Mutations in a minibinder against the SAMD12 SAM domain

The target was the SAM domain of human sterile alpha motif domain-containing protein 12.

Target sequence: WTQQDVCKWLKKHCPNQYQIYSESFKQHDITGRALLRLTDKKLERMGIAQENLRQHILQQVLQLKVR

Starting binder: PPSRALRERVADEALRRFRRMMRRNFPGDAEVARRADETAELARRTGGDLAAIERILKPFVQEIAEKKGASPKRRSRISFVLENLMEDARELL

Predicted complex (target, then binder):
Amino acid sequence: WTQQDVCKWLKKHCPNQYQIYSESFKQHDITGRALLRLTDKKLERMGIAQENLRQHILQQVLQLKVR
Amino acid sequence: PPSRALRERVADEALRRFRRMMRRNFPGDAEVARRADETAELARRTGGDLAAIERILKPFVQEIAEKKGASPKRRSRISFVLENLMEDARELL
């Protein structure tokens, strides 16, 4: 998964917040491997200040791991 | 154990991402771009030794961030990206 593939995943699974996440993920060069390593603390470092937004991303990542 | 060809391909990709990151964080700065290219070539000569590569890249990004007066936000982003590209490379080997 390239950074572009991660952005496509964000658009599909987080469409209401895509613009907020997309720029941060692009700036931090988040690959598919990096996506699977994300934590709440890392998302906060990336500038995602709202806890509910961070938890939403982490829930989507968790569902990706379960598949 | 990983082959020499695999180690070199993994390192080359990591170094490509490093050069892109430096250009992205210091846009239009030809000196930074030139020095990033030179530093990447030095790191490539390690033959895919990721520990040696990281020892070369970390001091370089610190030097550039200081010289160019990078904000704490930009320094945090550069550090974060460098950590990730190195970890991605380690996972492939």

All structures and binding effects described here were predicted by computation, and none was measured.

The first candidate was R17Q+R77N+F80L+D88Q. In binder helix 1, R17 formed a salt bridge with target D29. In helix 4, R77 rested against target Q27 and H28, F80 against target H28, I30, K42, R45 and M46, and D88 engaged target T31, R33 and R37. The change seemed to hurt predicted binding badly. No reliable docking emerged, plausibly because salt bridges and a broad aromatic contact were removed together.

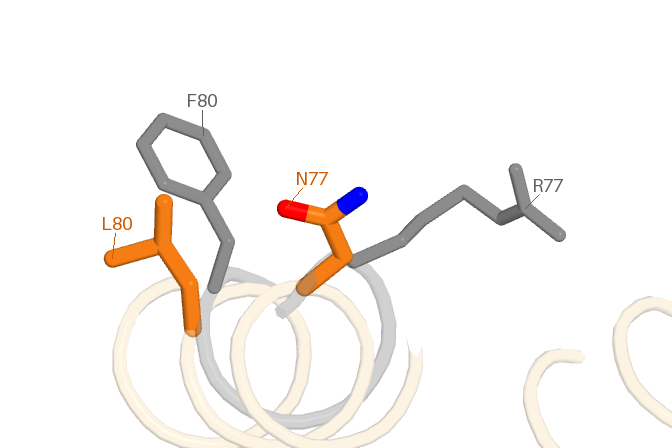
F80L and R77N, with old side chains gray and new ones orange; target residues, blue in close-ups, are too distant to appear here. Each close-up shows one of several predicted models, with close polar atoms joined by dashes; the text goes by what most predictions agree on, which may be fewer bonds.

R17Y+E83A+D88Q+L92D altered binder R17 and D88 again, along with E83, which paired with target R45, and L92, which leaned on target R33. Predicted affinity was far below that of the running best. The binder had no dependable placement, perhaps for want of the acids facing the target's arginines.

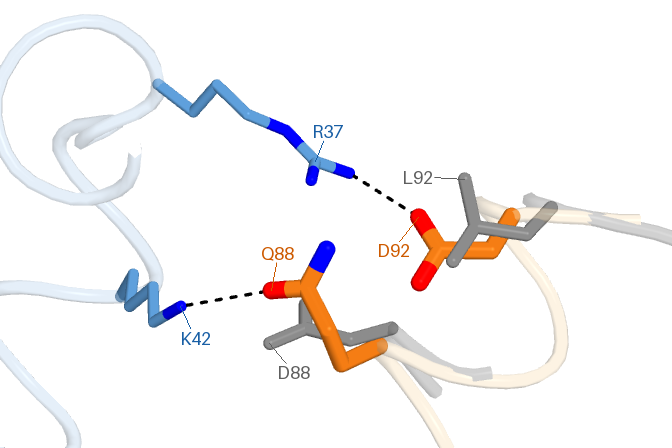
D88Q and L92D, with target R37 and K42.

E8K+R77I+V81K changed a helix 1 residue with no lasting target contact, plus R77 and V81, which both lay against target H28. The modelled binding was about the same, and the starting design stayed. I77 and K81 kept their predecessors' contacts, suggesting that these positions accept varied side chains. Elsewhere, D88 gained a backbone hydrogen bond to target R33 but lost its bond to target T31, and N84 lost a hydrogen bond to target R37. The bridge from R17 to target D29 also went.

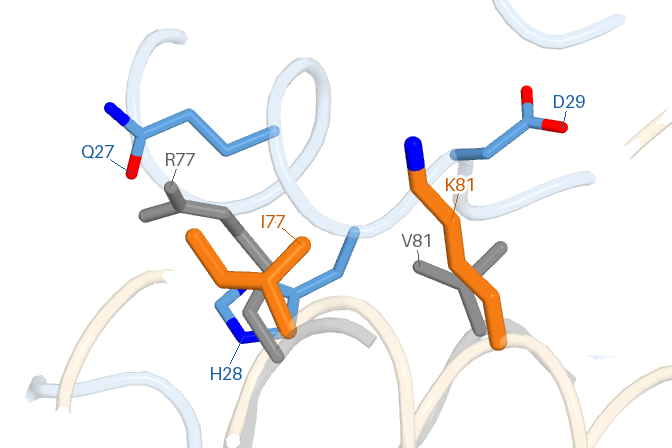
R77I and V81K, with target Q27, H28 and D29.

In R24A+S79P+V81I+L92A, the original R24 hydrogen-bonded to the backbone of target K26, S79 grazed target R45, and V81 and L92 met target H28 and R33, respectively. Predicted binding deteriorated, and the complex was too uncertain to read. Proline may have disrupted helix 4, although it was not tested alone.

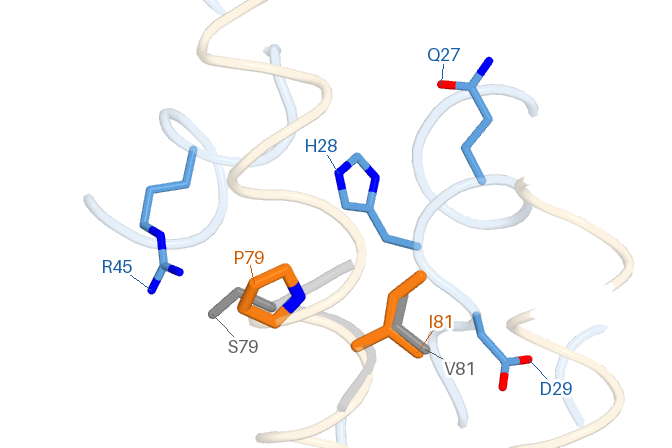
V81I and S79P, with target Q27, H28, D29 and R45.

V81T+L92Y replaced just those aliphatic contacts with target H28 and R33. The pair appeared to do severe harm in the model, leaving no credible bound arrangement. Threonine's hydroxyl or tyrosine's bulk might have fitted poorly, but there were no contacts to settle the cause.

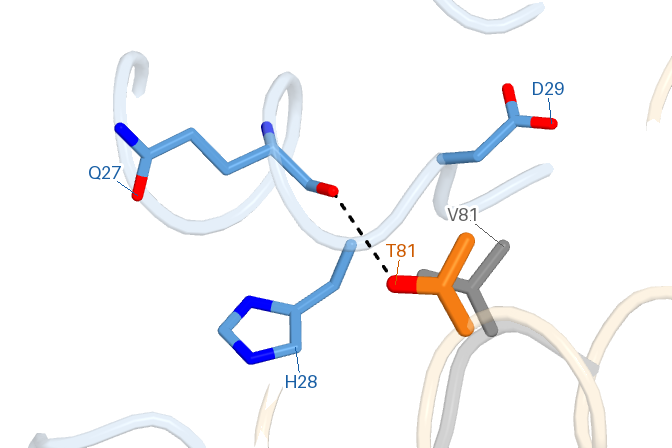
V81T, with target Q27, H28 and D29.

R77I+S79R+V81K+R90K revisited the binder residues on target Q27 and H28, adding S79, at the edge of target R45, and R90, which had no regular partner. Computed affinity roughly matched the running best, and the mutations were not kept. I77 held its contacts, K81 only brushed the target, and R79 put positive charge near target R45. F80 lost touch with that arginine, R17 lost its salt bridge and N84 a hydrogen bond. The contacts did not explain why this cost so little.

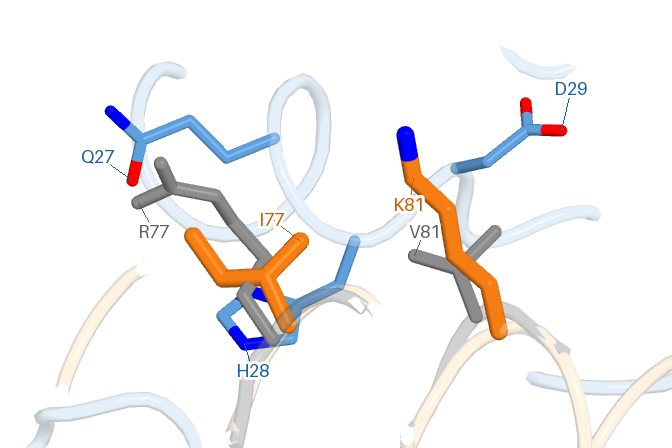
R77I and V81K, beside target Q27, H28 and D29.

R17T+F80H+L92E exchanged the partner of target D29, the ring lying among target H28, M46 and their neighbours, and the leucine on target R33. These mutations were predicted to make the binder bind far worse. It found no settled position, possibly because the smaller, more polar histidine could not reproduce phenylalanine's packing, though the other changes may have contributed.

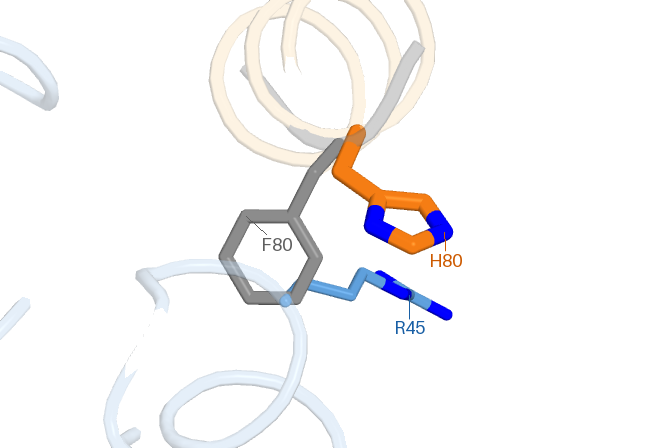
F80H, with target R45.

E87R+L92A changed residues lying against target R37 and R33, respectively. Modelled binding slipped slightly. R87 still touched target R37 but brought like charge near it and target K42, a likely penalty. A92 scarcely reached target R33, and E91 lost its bridge to that residue. New contacts from R24 to target Q27 and from S76 to target R45 may have partly compensated.

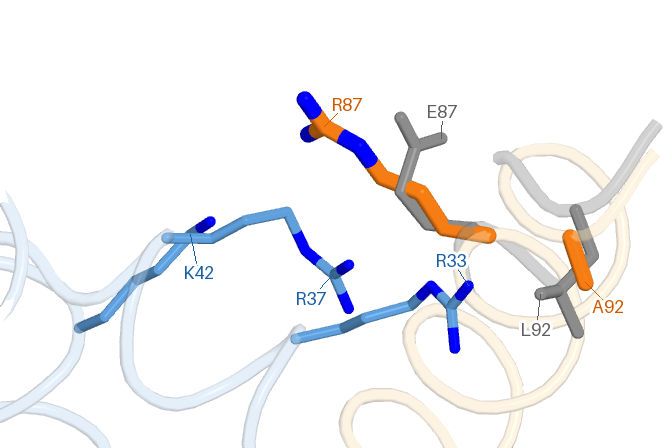
E87R and L92A, with target R33, R37 and K42.

N84W+D88F+L92Y placed aromatics where N84 hydrogen-bonded to target R37, D88 bonded to target T31 and R37, and L92 met target R33. The change seemed very damaging to predicted binding. No trustworthy interface formed, probably because large rings could not supply the same polar bonds and crowded the site.

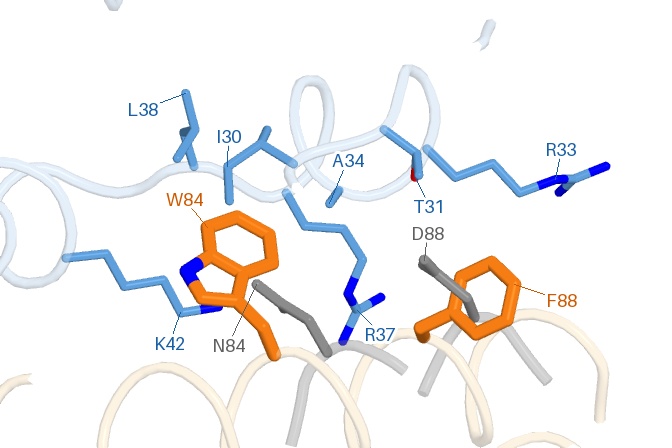
N84W and D88F, with target I30, T31, R33, A34, R37, L38 and K42.

R24T+N84D changed the residues hydrogen-bonded to target K26 and R37. Expected affinity fell far below the running best, with no clear binding mode. An acid might look well suited to a nearby arginine, but this result hinted that position 84 needed asparagine's neutral amide. R24T could not be excluded as a cause.

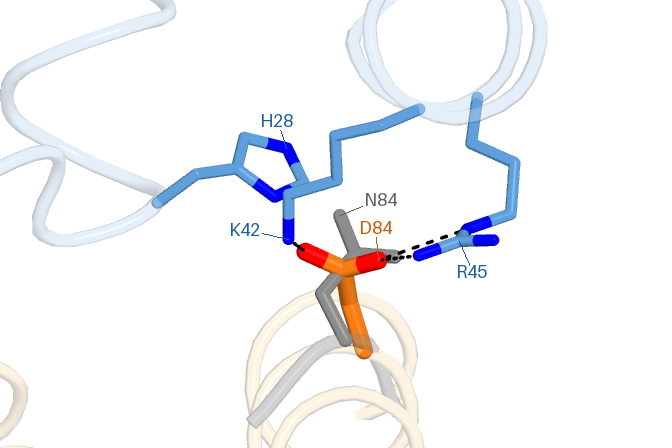
N84D, with target H28, K42 and R45.

R24Y+F80Q+E83Y replaced the arginine at target K26 and the ring and acid that met target R45. In the model, this made the binder bind much more weakly and left its placement unresolved. Losing hydrophobic packing and the adjacent charge pair together was a likely reason.

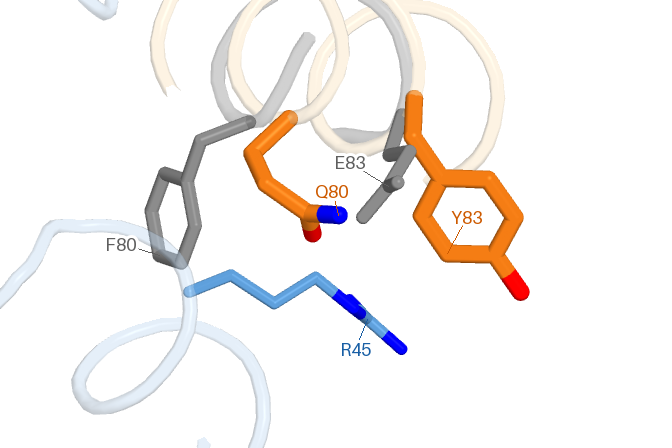
F80Q and E83Y, with target R45.

A36S+V81I+L92A combined a helix 2 site lacking stable target contact with the residues on target H28 and R33. Predicted binding improved slightly, and this became the running best. I81 stayed against target H28, while A92 only skimmed target R33 and E91 gained packing there. The larger isoleucine may have fitted more snugly, but no single mutation could be credited.

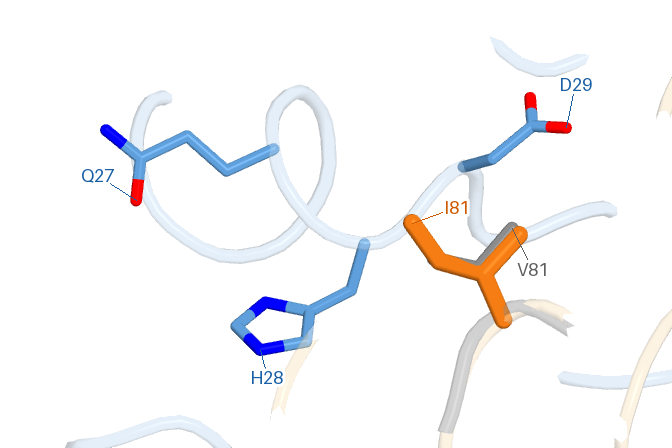
V81I, with target Q27, H28 and D29.

On that new background, S79D+N84F changed a serine now without a regular partner and the asparagine bonded to target R37. The pair seemed to weaken computed binding greatly. The docking was uncertain, and as with tryptophan and aspartate at position 84, loss of the amide's hydrogen bonding was a plausible cause.

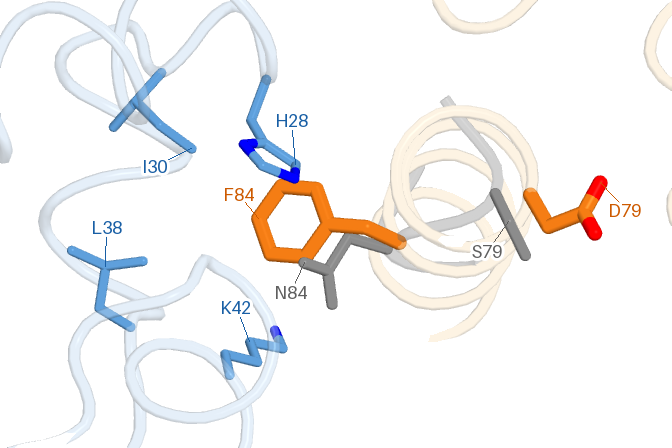
N84F and S79D, with target H28, I30, L38 and K42.

R17I+E87Q+D88E altered the bridge to target D29, a contact with target R37, and the aspartate among target T31, R33 and R37. Predicted affinity was far lower than for the running best, and no convincing complex appeared. Glutamate preserved the charge at position 88, so its extra length may have mattered, as may the charges removed at 17 and 87.

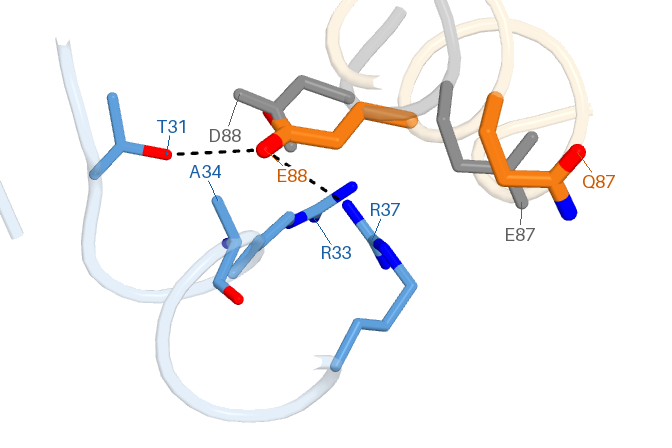
D88E and E87Q, with target T31, R33, A34 and R37.

F80R+E83Y replaced the ring against target H28, K42, R45 and M46 and the acid paired with target R45. The binder was predicted to bind far worse, with no well-defined position. Adding a positive charge and removing a negative one beside basic target residues probably compounded the loss of the ring.

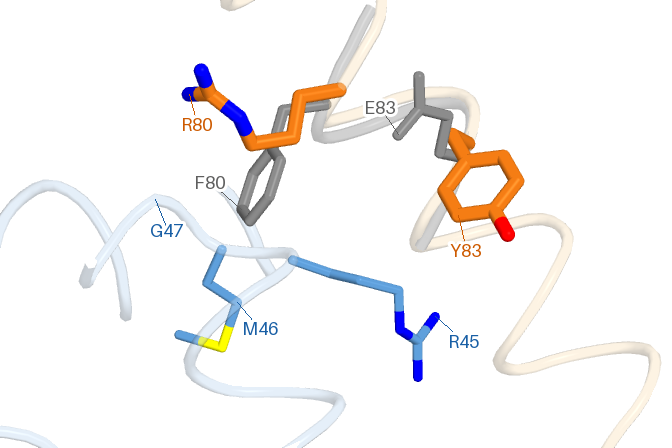
F80R and E83Y, with target R45, M46 and G47.

P1S+R24A changed the binder's first residue, which had no sustained target contact, and R24, by then only grazing target K26. Modelled binding improved, and both mutations were carried forward. Neither new residue steadily touched the target, so contacts did not explain the gain. With R24A, V81I and L92A all accepted, S79P became the likeliest cause of their earlier joint setback.

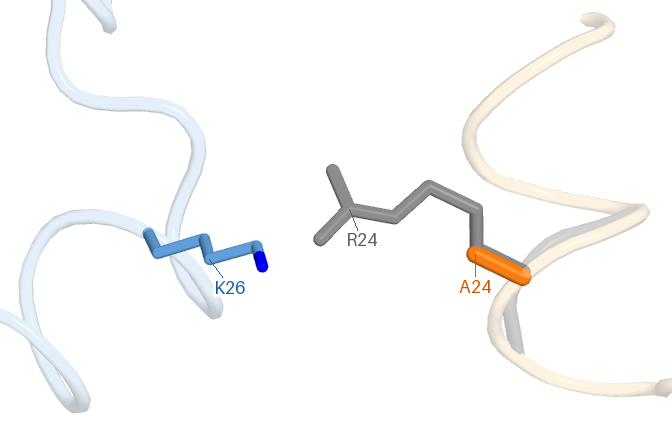
R24A, with target K26.

In S76R+R77I+D88T+A92E, the old S76 and A92 lightly touched target R45 and R33, R77 lay on target Q27 and H28, and D88 engaged target T31, R33 and R37. The set appeared to cut predicted binding sharply, and no reliable interface remained. Since R77I had been tolerated before, suspicion fell on the lost aspartate, and perhaps on R76 repelling target R45.

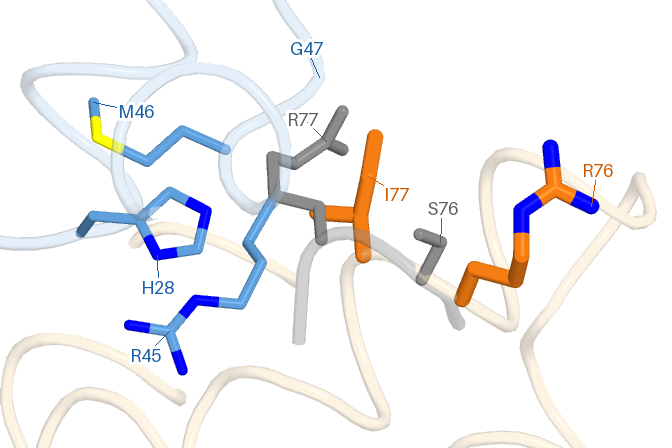
R77I and S76R, with target H28, R45, M46 and G47.

E38R+K73E+R74I+I78V changed residues in binder helices 2 and 4, none in persistent contact with the target. Computed affinity was higher than that of the running best, and the set was kept. The new residues made no steady contacts either. An effect on the binder's own fold or charge distribution was possible, but the interface offered no explanation.

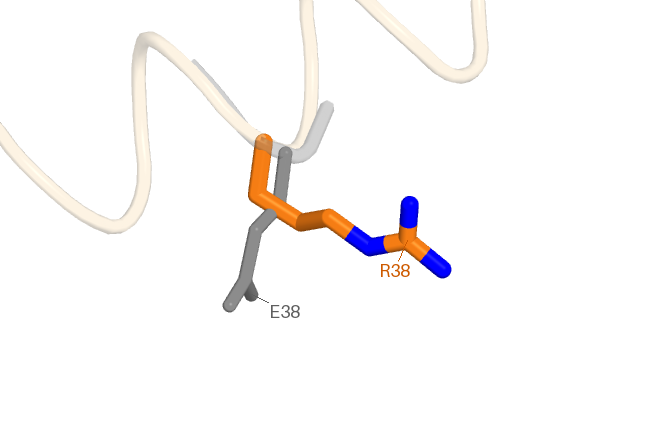
E38R, with no target residue near enough to be shown.

The best design overall was P1S+R24A+A36S+E38R+K73E+R74I+I78V+V81I+L92A. It was predicted to bind far better than the start, with moderate confidence in its interface.

Final binder: SPSRALRERVADEALRRFRRMMRANFPGDAEVARRSDRTAELARRTGGDLAAIERILKPFVQEIAEKKGASPEIRSRVSFILENLMEDAREAL

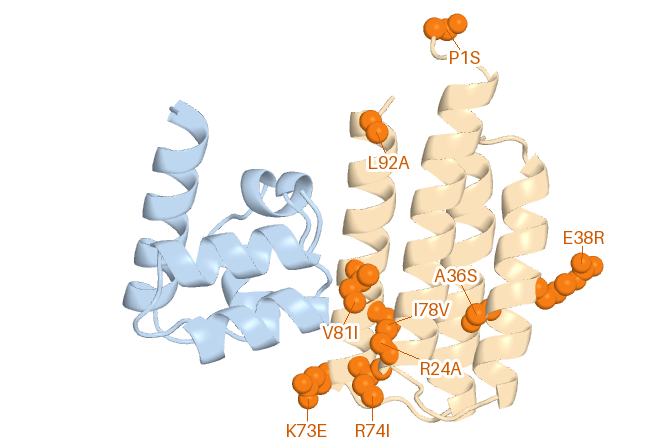
The final complex, with the target pale blue, the binder pale orange and side chains that differ from the start as orange spheres.

The predictions favored a binder that kept the central contacts of helix 4. These were a hydrophobic ring at F80 against target H28, K42, R45 and M46, a neutral amide at N84 for target R37, and a short acid at D88 for target T31, R33 and R37. Around them, acids suited the basic surface, with E83 at target R45, E87 at target R37, and E91 at target R33 and R37. Target D29 was matched by positive charge from helix 1, supplied by R17 and, in the final complex, R20.

Every candidate that replaced binder R17, F80, E83, N84 or D88 fared far worse in the predictions, though always alongside other mutations, so their individual importance remained an inference. Proline within helix 4 and a positive charge at 87 also looked best avoided. Position 77 tolerated isoleucine, 81 isoleucine or lysine, and 92 alanine, whereas tyrosine or an acid at 92 appeared only in much poorer candidates. The clearest predicted gains came from residues with little or no target contact, changed while the central interface was left intact.